The target was a DNA-binding protein: MTSTEENIIERYGALLTLPQVAELLHRSPEGLRVTLTRDNDVSRKLLPARIKIGRRVLFKTAAVARLFAE

The starting antibody Fv, numbered sequentially along each chain, was: VH: QVHLVQSGAEVKEPGSSVTVSCKASGGTFKNLYVSWVRQAPGQGLEWMGGILMNFNLATSAQRFQGRVTFTADESTTTVYMDLSSLRSDDTAVYYCARLELVFSSFSPGSAYRTIWSWGQGTLVTVSS VL: EIVMTQSPATLSLSSGERATLSCRASRSVGSRLAWYQQKPGQAPRLLIYDATTRATGFSARFAGSGSGTEFTLTISSLQSEDSAIYYCQQSFQPNAYTFGQGTKVEIK

Folding the sequences together gives this model.
Amino acid sequence: MTSTEENIIERYGALLTLPQVAELLHRSPEGLRVTLTRDNDVSRKLLPARIKIGRRVLFKTAAVARLFAE
Amino acid sequence: QVHLVQSGAEVKEPGSSVTVSCKASGGTFKNLYVSWVRQAPGQGLEWMGGILMNFNLATSAQRFQGRVTFTADESTTTVYMDLSSLRSDDTAVYYCARLELVFSSFSPGSAYRTIWSWGQGTLVTVSS
Amino acid sequence: EIVMTQSPATLSLSSGERATLSCRASRSVGSRLAWYQQKPGQAPRLLIYDATTRATGFSARFAGSGSGTEFTLTISSLQSEDSAIYYCQQSFQPNAYTFGQGTKVEIK
């Protein structure tokens, strides 16, 4: 079985949408959106991966994948 | 191979709370998602929610919100399920289960979790 | 909440026969459907995931099919060790996984 980090890098493009990150974390998109407005373990790990391109909020795939590294 | 080992059977009074532990052993578990599923005697399976350990990110099924809490201790690779305000219909075997990511081949850029492996179960009996 | 309905409730067959178990979802779940085998006194065991992918440790006699709202588990040549209750389960809703009520398979 390929590691989770490797699978994320192989199966996604360079950037993840918030719904895609939510799926990886087993959350609804709205649930994740609320979680990211607070200071907690999730926001501290995910906000450094977050990037804005225009009006869209995205996440760097490699940075998110690293959170699943062994 | 990863093993999930649960704490022993409990007998509880109505109105009290119970904590069931689930320890993962036999490997490293940085991305461990543990869910809980219960089965009342002679009944089917009911998903309760779970927690992604390294993110301390818990999700509860709506019918248990307000009564169930999931916590994790990353240093011991143990998760805990706390169920409060117990009543007789909470009598069940409580299973912890490891969820694994499945990357759909039908929807590129899509993933979800499937219940992959189960602990041995913990009988919680709520006396009447 | 997505209701999963299994039929038949009980399937009694002779060894070597073909068993066909049905699972219907009240709304489309795409391919996010799993099957579990549970023997008396044991935890359930993952049998099929992503509708059609067989878990390691299960014989090719087990096959899953379907998508959307209609799913089938087939056991092509029933063996005595296949006697168990089989549950389907949808993973479409991350906050609301639901199981079918089960199909009991018996060897006569």

All structures and binding outcomes here were computed predictions, and none was measured experimentally.

The first design combined heavy-chain Thr28Asn with light-chain Asn95Glu. Thr28 had hydrogen-bonded to target Glu70, while Asn95 had no stable contact. As a result of the pair, much predicted affinity was gained, and this became the working design. Asn28 hydrogen-bonded to the target's Phe68 backbone, and Glu95 formed a salt bridge with target Arg27 and hydrogen bonds with Ser28. Either mutation could have been responsible.

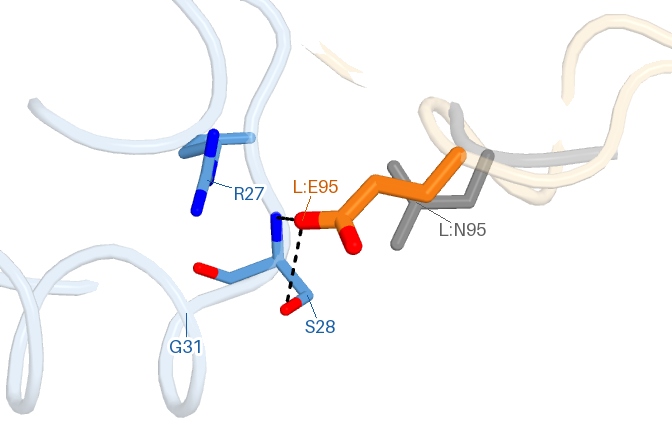
Light-chain Asn95Glu, with the old side chain gray, the new one orange, and target Arg27, Ser28 and Gly31 blue. The close-ups each come from a single predicted structure, whose polar contacts are dashed; the discussion ignores those that don't recur across predictions.

Light-chain Tyr97Arg replaced a ring lying against target His26. With it, the binder was predicted to bind far less tightly. Arginine hydrogen-bonded to His26, but light-chain Glu95 lost its salt bridge. Added positive charge near target Arg27 was probably unfavorable.

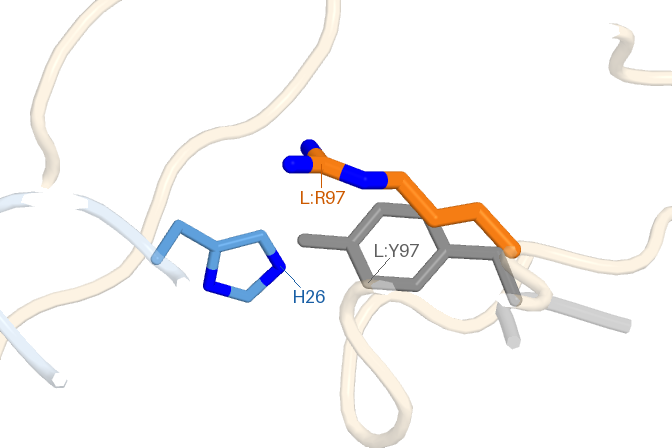
Light-chain Tyr97Arg beside target His26.

Light-chain Glu95Trp exchanged the carboxylate that engaged target Arg27 and Ser28 for an indole. The prediction classed it as strongly affinity-reducing. Tryptophan rested on target Ser28 and Pro29 without the former polar bonds, suggesting that uncharged bulk suited this loop poorly.

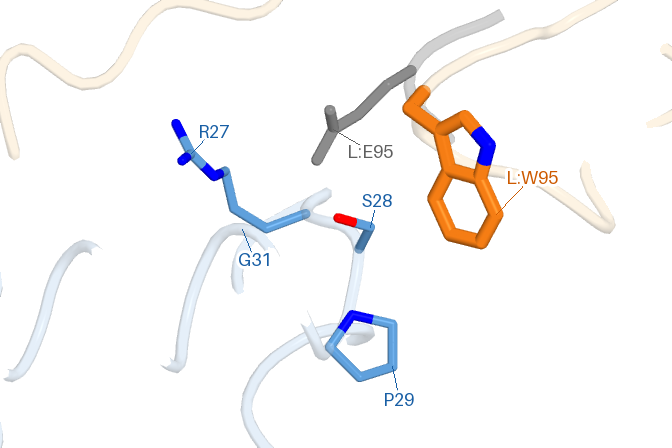
Light-chain Glu95Trp with target Arg27, Ser28 and Pro29.

Light-chain Glu95Asp shortened the same side chain by one carbon. As a result, predicted affinity was neither appreciably gained nor lost, and glutamate stayed. Aspartate made no lasting target contact, so negative charge or modest size may have mattered more than the salt bridge itself.

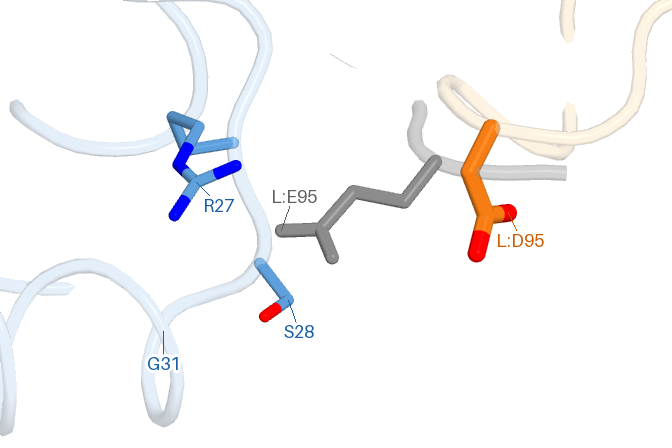
Light-chain Glu95Asp with target Arg27, Ser28 and Gly31.

Heavy-chain Val102Ile enlarged a CDR-H3 residue that had no regular target contact. With it, the modelled binder appeared to bind more tightly, and the mutation was kept. Isoleucine also stayed clear of the target, but neighboring Phe103 gained contact with target Leu24, hinting at an indirect effect on loop shape.

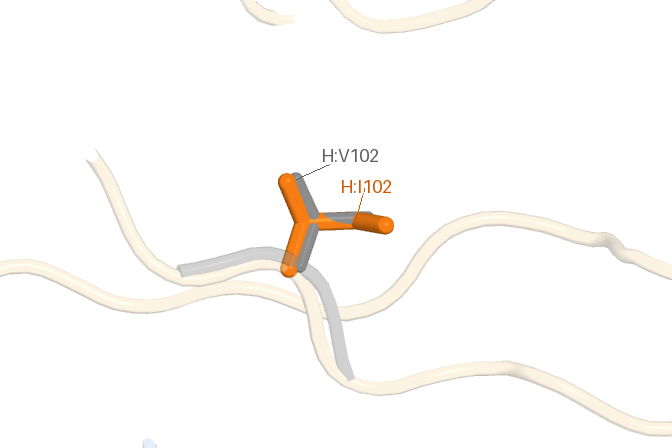
Heavy-chain Val102Ile, with no target residue near enough to draw.

Heavy-chain Gly27Trp and Asn54Glu came together. Gly27 had grazed target Glu70, and Asn54 had hydrogen-bonded to the target's Leu67 backbone. The pair was predicted to be strongly affinity-reducing. Neither new residue could be placed reliably, so contacts offered no explanation. In general, tryptophan needs much more room than glycine, and glutamate lacks asparagine's hydrogen-bond donor.

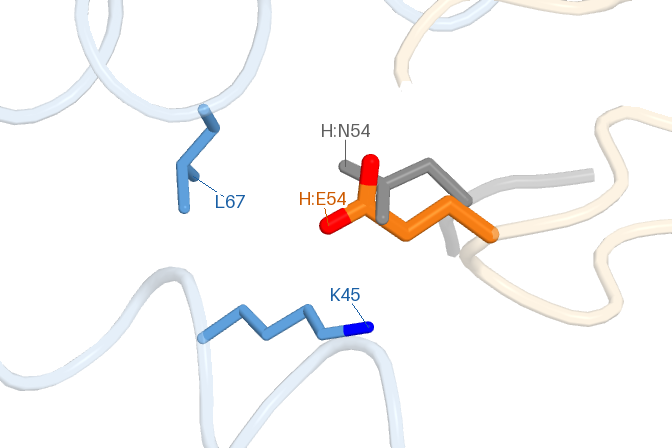
Heavy-chain Asn54Glu with target Lys45 and Leu67.

Heavy-chain Arg113Tyr altered a residue that hydrogen-bonded to the target's Leu24 backbone and lay against His26. As a result, predicted affinity was lost. Tyrosine preserved both contacts, but heavy-chain Asn28 and Lys30 lost theirs with target Phe68. The rigid ring may have shifted how the antibody sat.

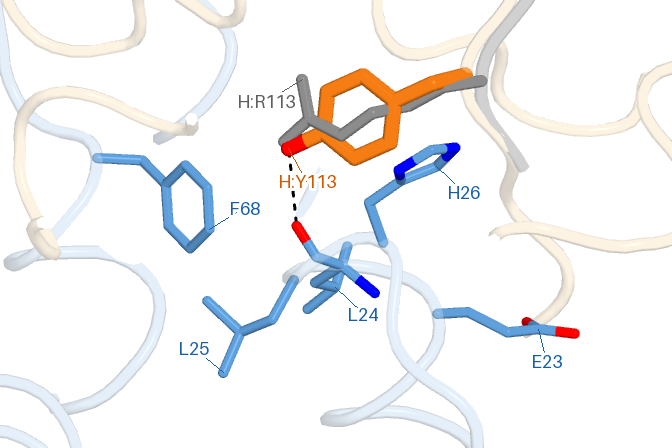
Heavy-chain Arg113Tyr with target Leu24, His26 and Phe68.

Heavy-chain Lys30Arg and Asn31Glu changed CDR-H1, where Lys30 had touched target Phe68 and Ala69, and Asn31 target Thr4 and Phe68. With both, the binder was expected to bind less tightly. Arg30 engaged target Glu70 and Glu31 retained a hydrogen bond to Thr4, but neither touched Phe68. Withdrawal from that residue was a plausible cost, attributable to neither mutation alone.

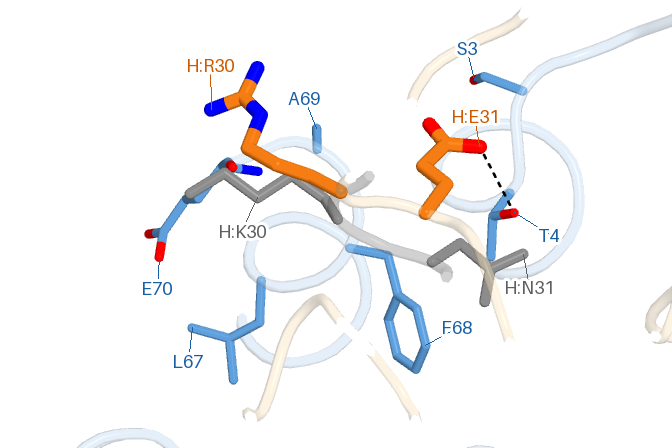
Heavy-chain Lys30Arg and Asn31Glu with target Thr4, Phe68, Ala69 and Glu70.

Heavy-chain Gly109Arg was paired with light-chain Tyr97Leu. The glycine backbone had hydrogen-bonded to target Gln20, and the tyrosine had touched target His26. The pair was computed to be affinity-enhancing and entered the working design. Both contacts survived, while Arg109 settled against target Tyr12, to which the heavy-chain Ala111 backbone now hydrogen-bonded. Fuller engagement of Tyr12 may have helped, although the leucine's share was unknown.

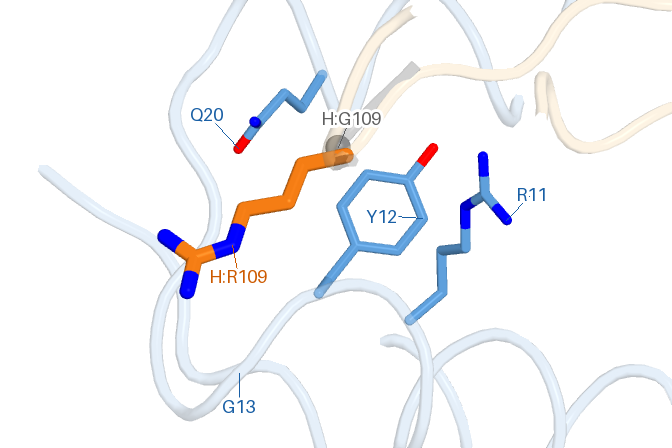
Heavy-chain Gly109Arg with target Arg11, Tyr12 and Gln20.

Heavy-chain Arg113Tyr was repeated on this background, again replacing the arginine at target Leu24 and His26. As a result, much predicted affinity was lost. Local contacts again persisted while heavy-chain Asn28 and Lys30 let go of target Phe68, supporting the idea of a cost paid elsewhere in the interface.

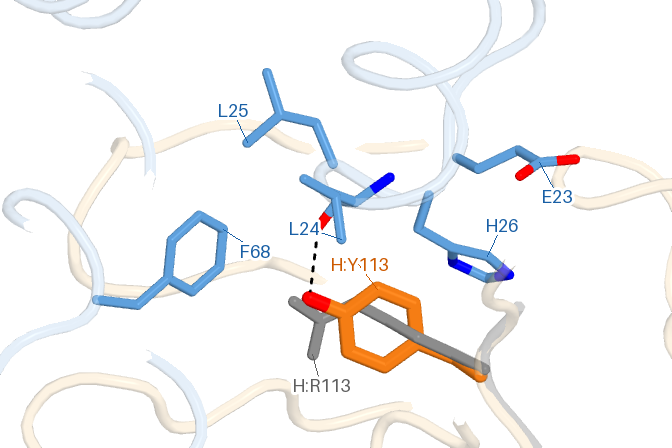
Heavy-chain Arg113Tyr beside target Glu23, Leu24 and His26.

Another design joined heavy-chain Arg113Tyr to heavy-chain Leu52Phe, at a CDR-H2 leucine touching target Leu25. With these, the modelled binder appeared to bind less tightly. Phe52 still met Leu25, but the same CDR-H1 contacts with Phe68 disappeared, perhaps again because of the tyrosine.

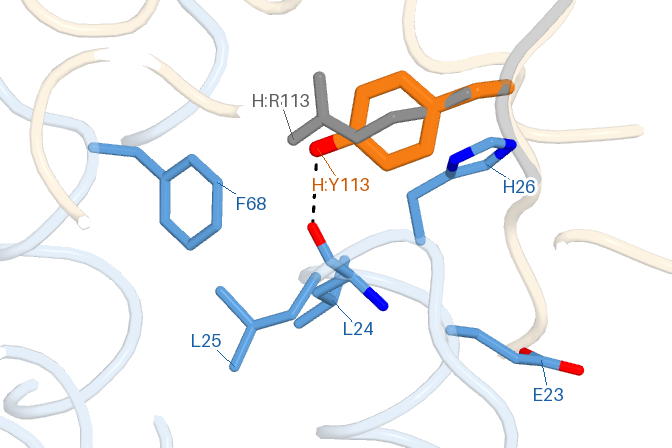
Heavy-chain Arg113Tyr near target Leu24, Leu25 and His26.

Heavy-chain Leu101Phe enlarged a CDR-H3 side chain resting on target Leu24. The prediction classed it as strongly affinity-reducing. The ring additionally reached target Thr4 and Phe68, but heavy-chain Lys30, Phe55 and Asn56 lost contact with target Phe68, Leu46 and Asp41, respectively. Its bulk probably displaced neighboring loops.

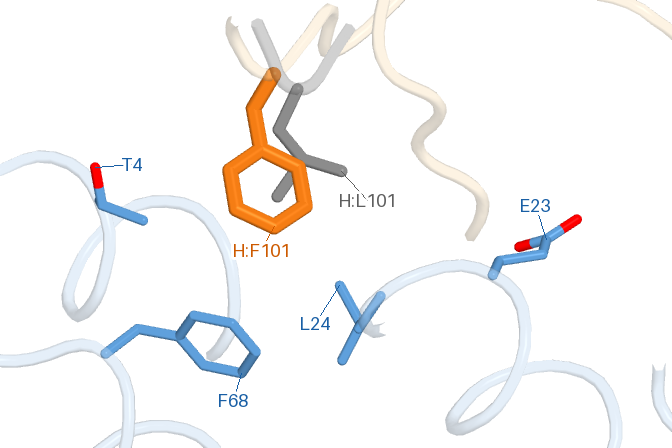
Heavy-chain Leu101Phe with target Thr4, Leu24 and Phe68.

Heavy-chain Leu52Phe, at the contact with target Leu25, was then made alone. Predicted affinity fell sharply as a result. Phe52 also reached target Phe68, while heavy-chain Phe55, Asn56 and Leu57 lost contact with target Leu46, Asp41 and Leu25, respectively, suggesting a crowded hydrophobic patch. The contacts did not clearly explain why Leu52Phe and Arg113Tyr had cost less together than separately.

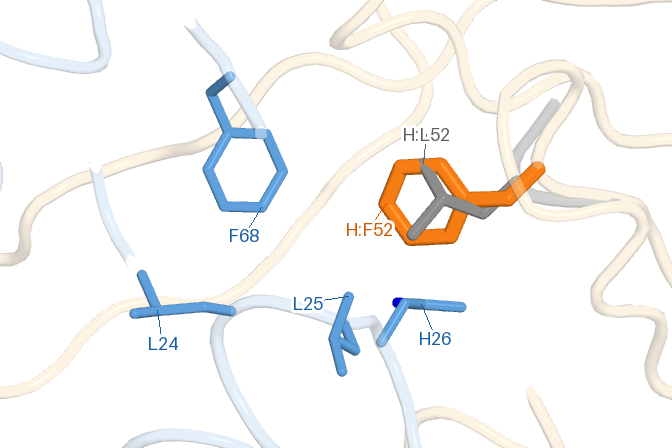
Heavy-chain Leu52Phe with target Leu25 and Phe68.

Light-chain Arg32Tyr replaced the CDR-L1 residue that formed a salt bridge with target Glu23. With it, the binder was predicted to bind far less tightly. Tyrosine found no stable partner, and heavy-chain Phe103 and Arg109 parted from target Tyr12. The charge pair had probably anchored this side of the interface.

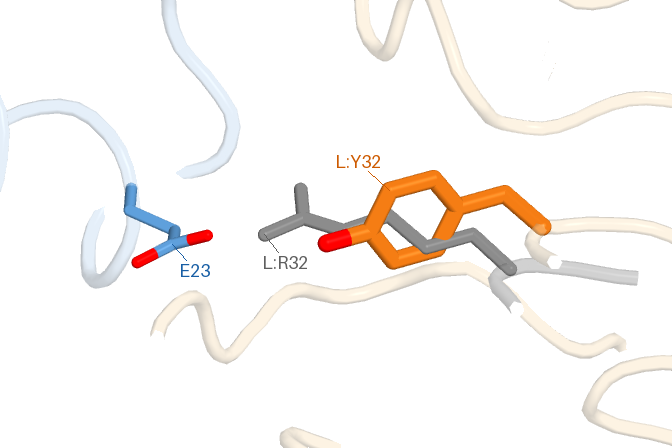
Light-chain Arg32Tyr with target Glu23.

Heavy-chain Asn54Phe and Arg113Tyr changed residues hydrogen-bonded to the target backbone at Leu67 and Leu24, respectively. The pair was computed to be affinity-reducing. Tyr113 kept its bond, but Phe54 instead leaned on target Lys45, and heavy-chain Phe55 left target Val42 and Leu46. Disturbed CDR-H2 packing may have contributed, though Arg113Tyr alone had fared worse still.

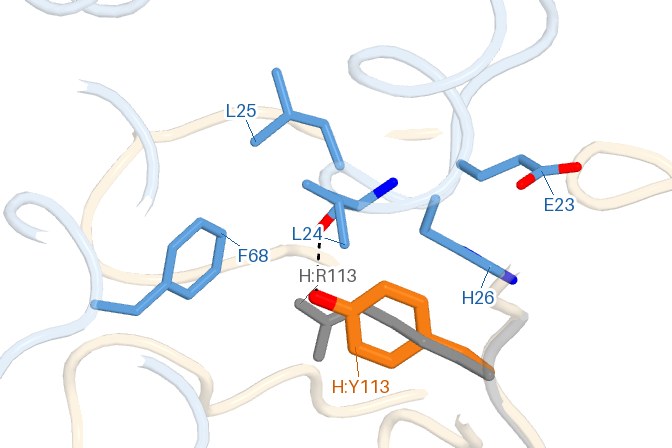
Heavy-chain Arg113Tyr with target Leu24, Leu25 and His26.

Light-chain Gly30Asp added charge at a CDR-L1 position without persistent target contact. As a result, predicted affinity was essentially unchanged, and glycine stayed. Aspartate likewise found no partner, presumably lying outside the interface.

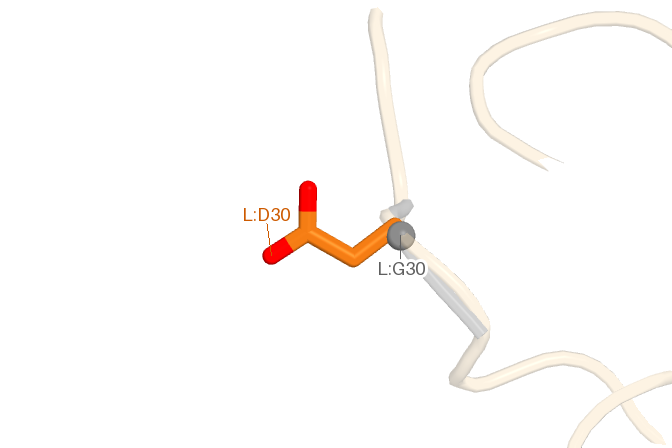
Light-chain Gly30Asp, with no target residue near enough to draw.

Heavy-chain Arg109Ser accompanied light-chain Leu97Met. The arginine had contacted target Tyr12 and Gln20, and the leucine target His26. With both, the modelled binder appeared to bind about as tightly, and the working design stood. Serine kept those contacts and added hydrogen bonds to the target's Arg11 backbone, methionine still touched His26, and heavy-chain Ala111 lost its bond to Tyr12. Arginine therefore seemed dispensable, at least in this pairing.

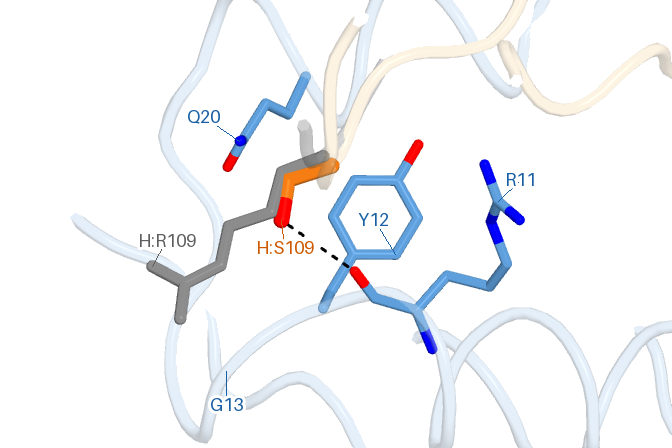
Heavy-chain Arg109Ser with target Arg11, Tyr12 and Gln20.

The best design overall carried heavy-chain Thr28Asn, Val102Ile and Gly109Arg with light-chain Asn95Glu and Tyr97Leu. It had a confidently modelled interface and was predicted to bind far better than the starting antibody.

Its sequence was: VH: QVHLVQSGAEVKEPGSSVTVSCKASGGNFKNLYVSWVRQAPGQGLEWMGGILMNFNLATSAQRFQGRVTFTADESTTTVYMDLSSLRSDDTAVYYCARLELIFSSFSPRSAYRTIWSWGQGTLVTVSS VL: EIVMTQSPATLSLSSGERATLSCRASRSVGSRLAWYQQKPGQAPRLLIYDATTRATGFSARFAGSGSGTEFTLTISSLQSEDSAIYYCQQSFQPEALTFGQGTKVEIK

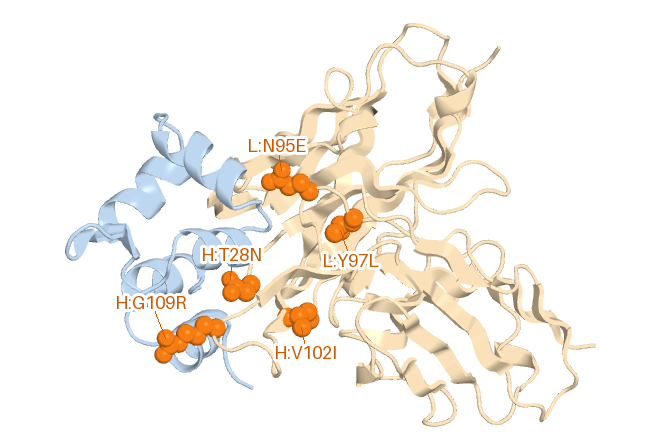
The final complex, with the target pale blue, the binder pale orange, and side chains that differ from the start as orange spheres.

The predictions favored a hydrophobic core of heavy-chain Leu52, Phe55, Leu57 and Leu101 over target Leu24, Leu25, Val42 and Phe68, with heavy-chain Phe103 against target Ile8 and Tyr12. Around it, they favored light-chain Arg32 opposite target Glu23, heavy-chain Arg113 at the target's Leu24 backbone, and an acidic light-chain residue 95 near target Arg27. Heavy-chain Ile102 was preferred to valine despite making no direct contact.

On the less certain evidence of paired mutations, the predictions supported asparagine at heavy-chain 28 and 54 for bonding to the target backbone, arginine or serine at heavy-chain 109 against target Tyr12, and leucine or methionine at light-chain 97 against target His26. They disfavored arginine at light-chain 97 and the aromatic replacements tried at heavy-chain 52, 101 and 113 and light-chain 32 and 95, where any new contacts came at the expense of established ones.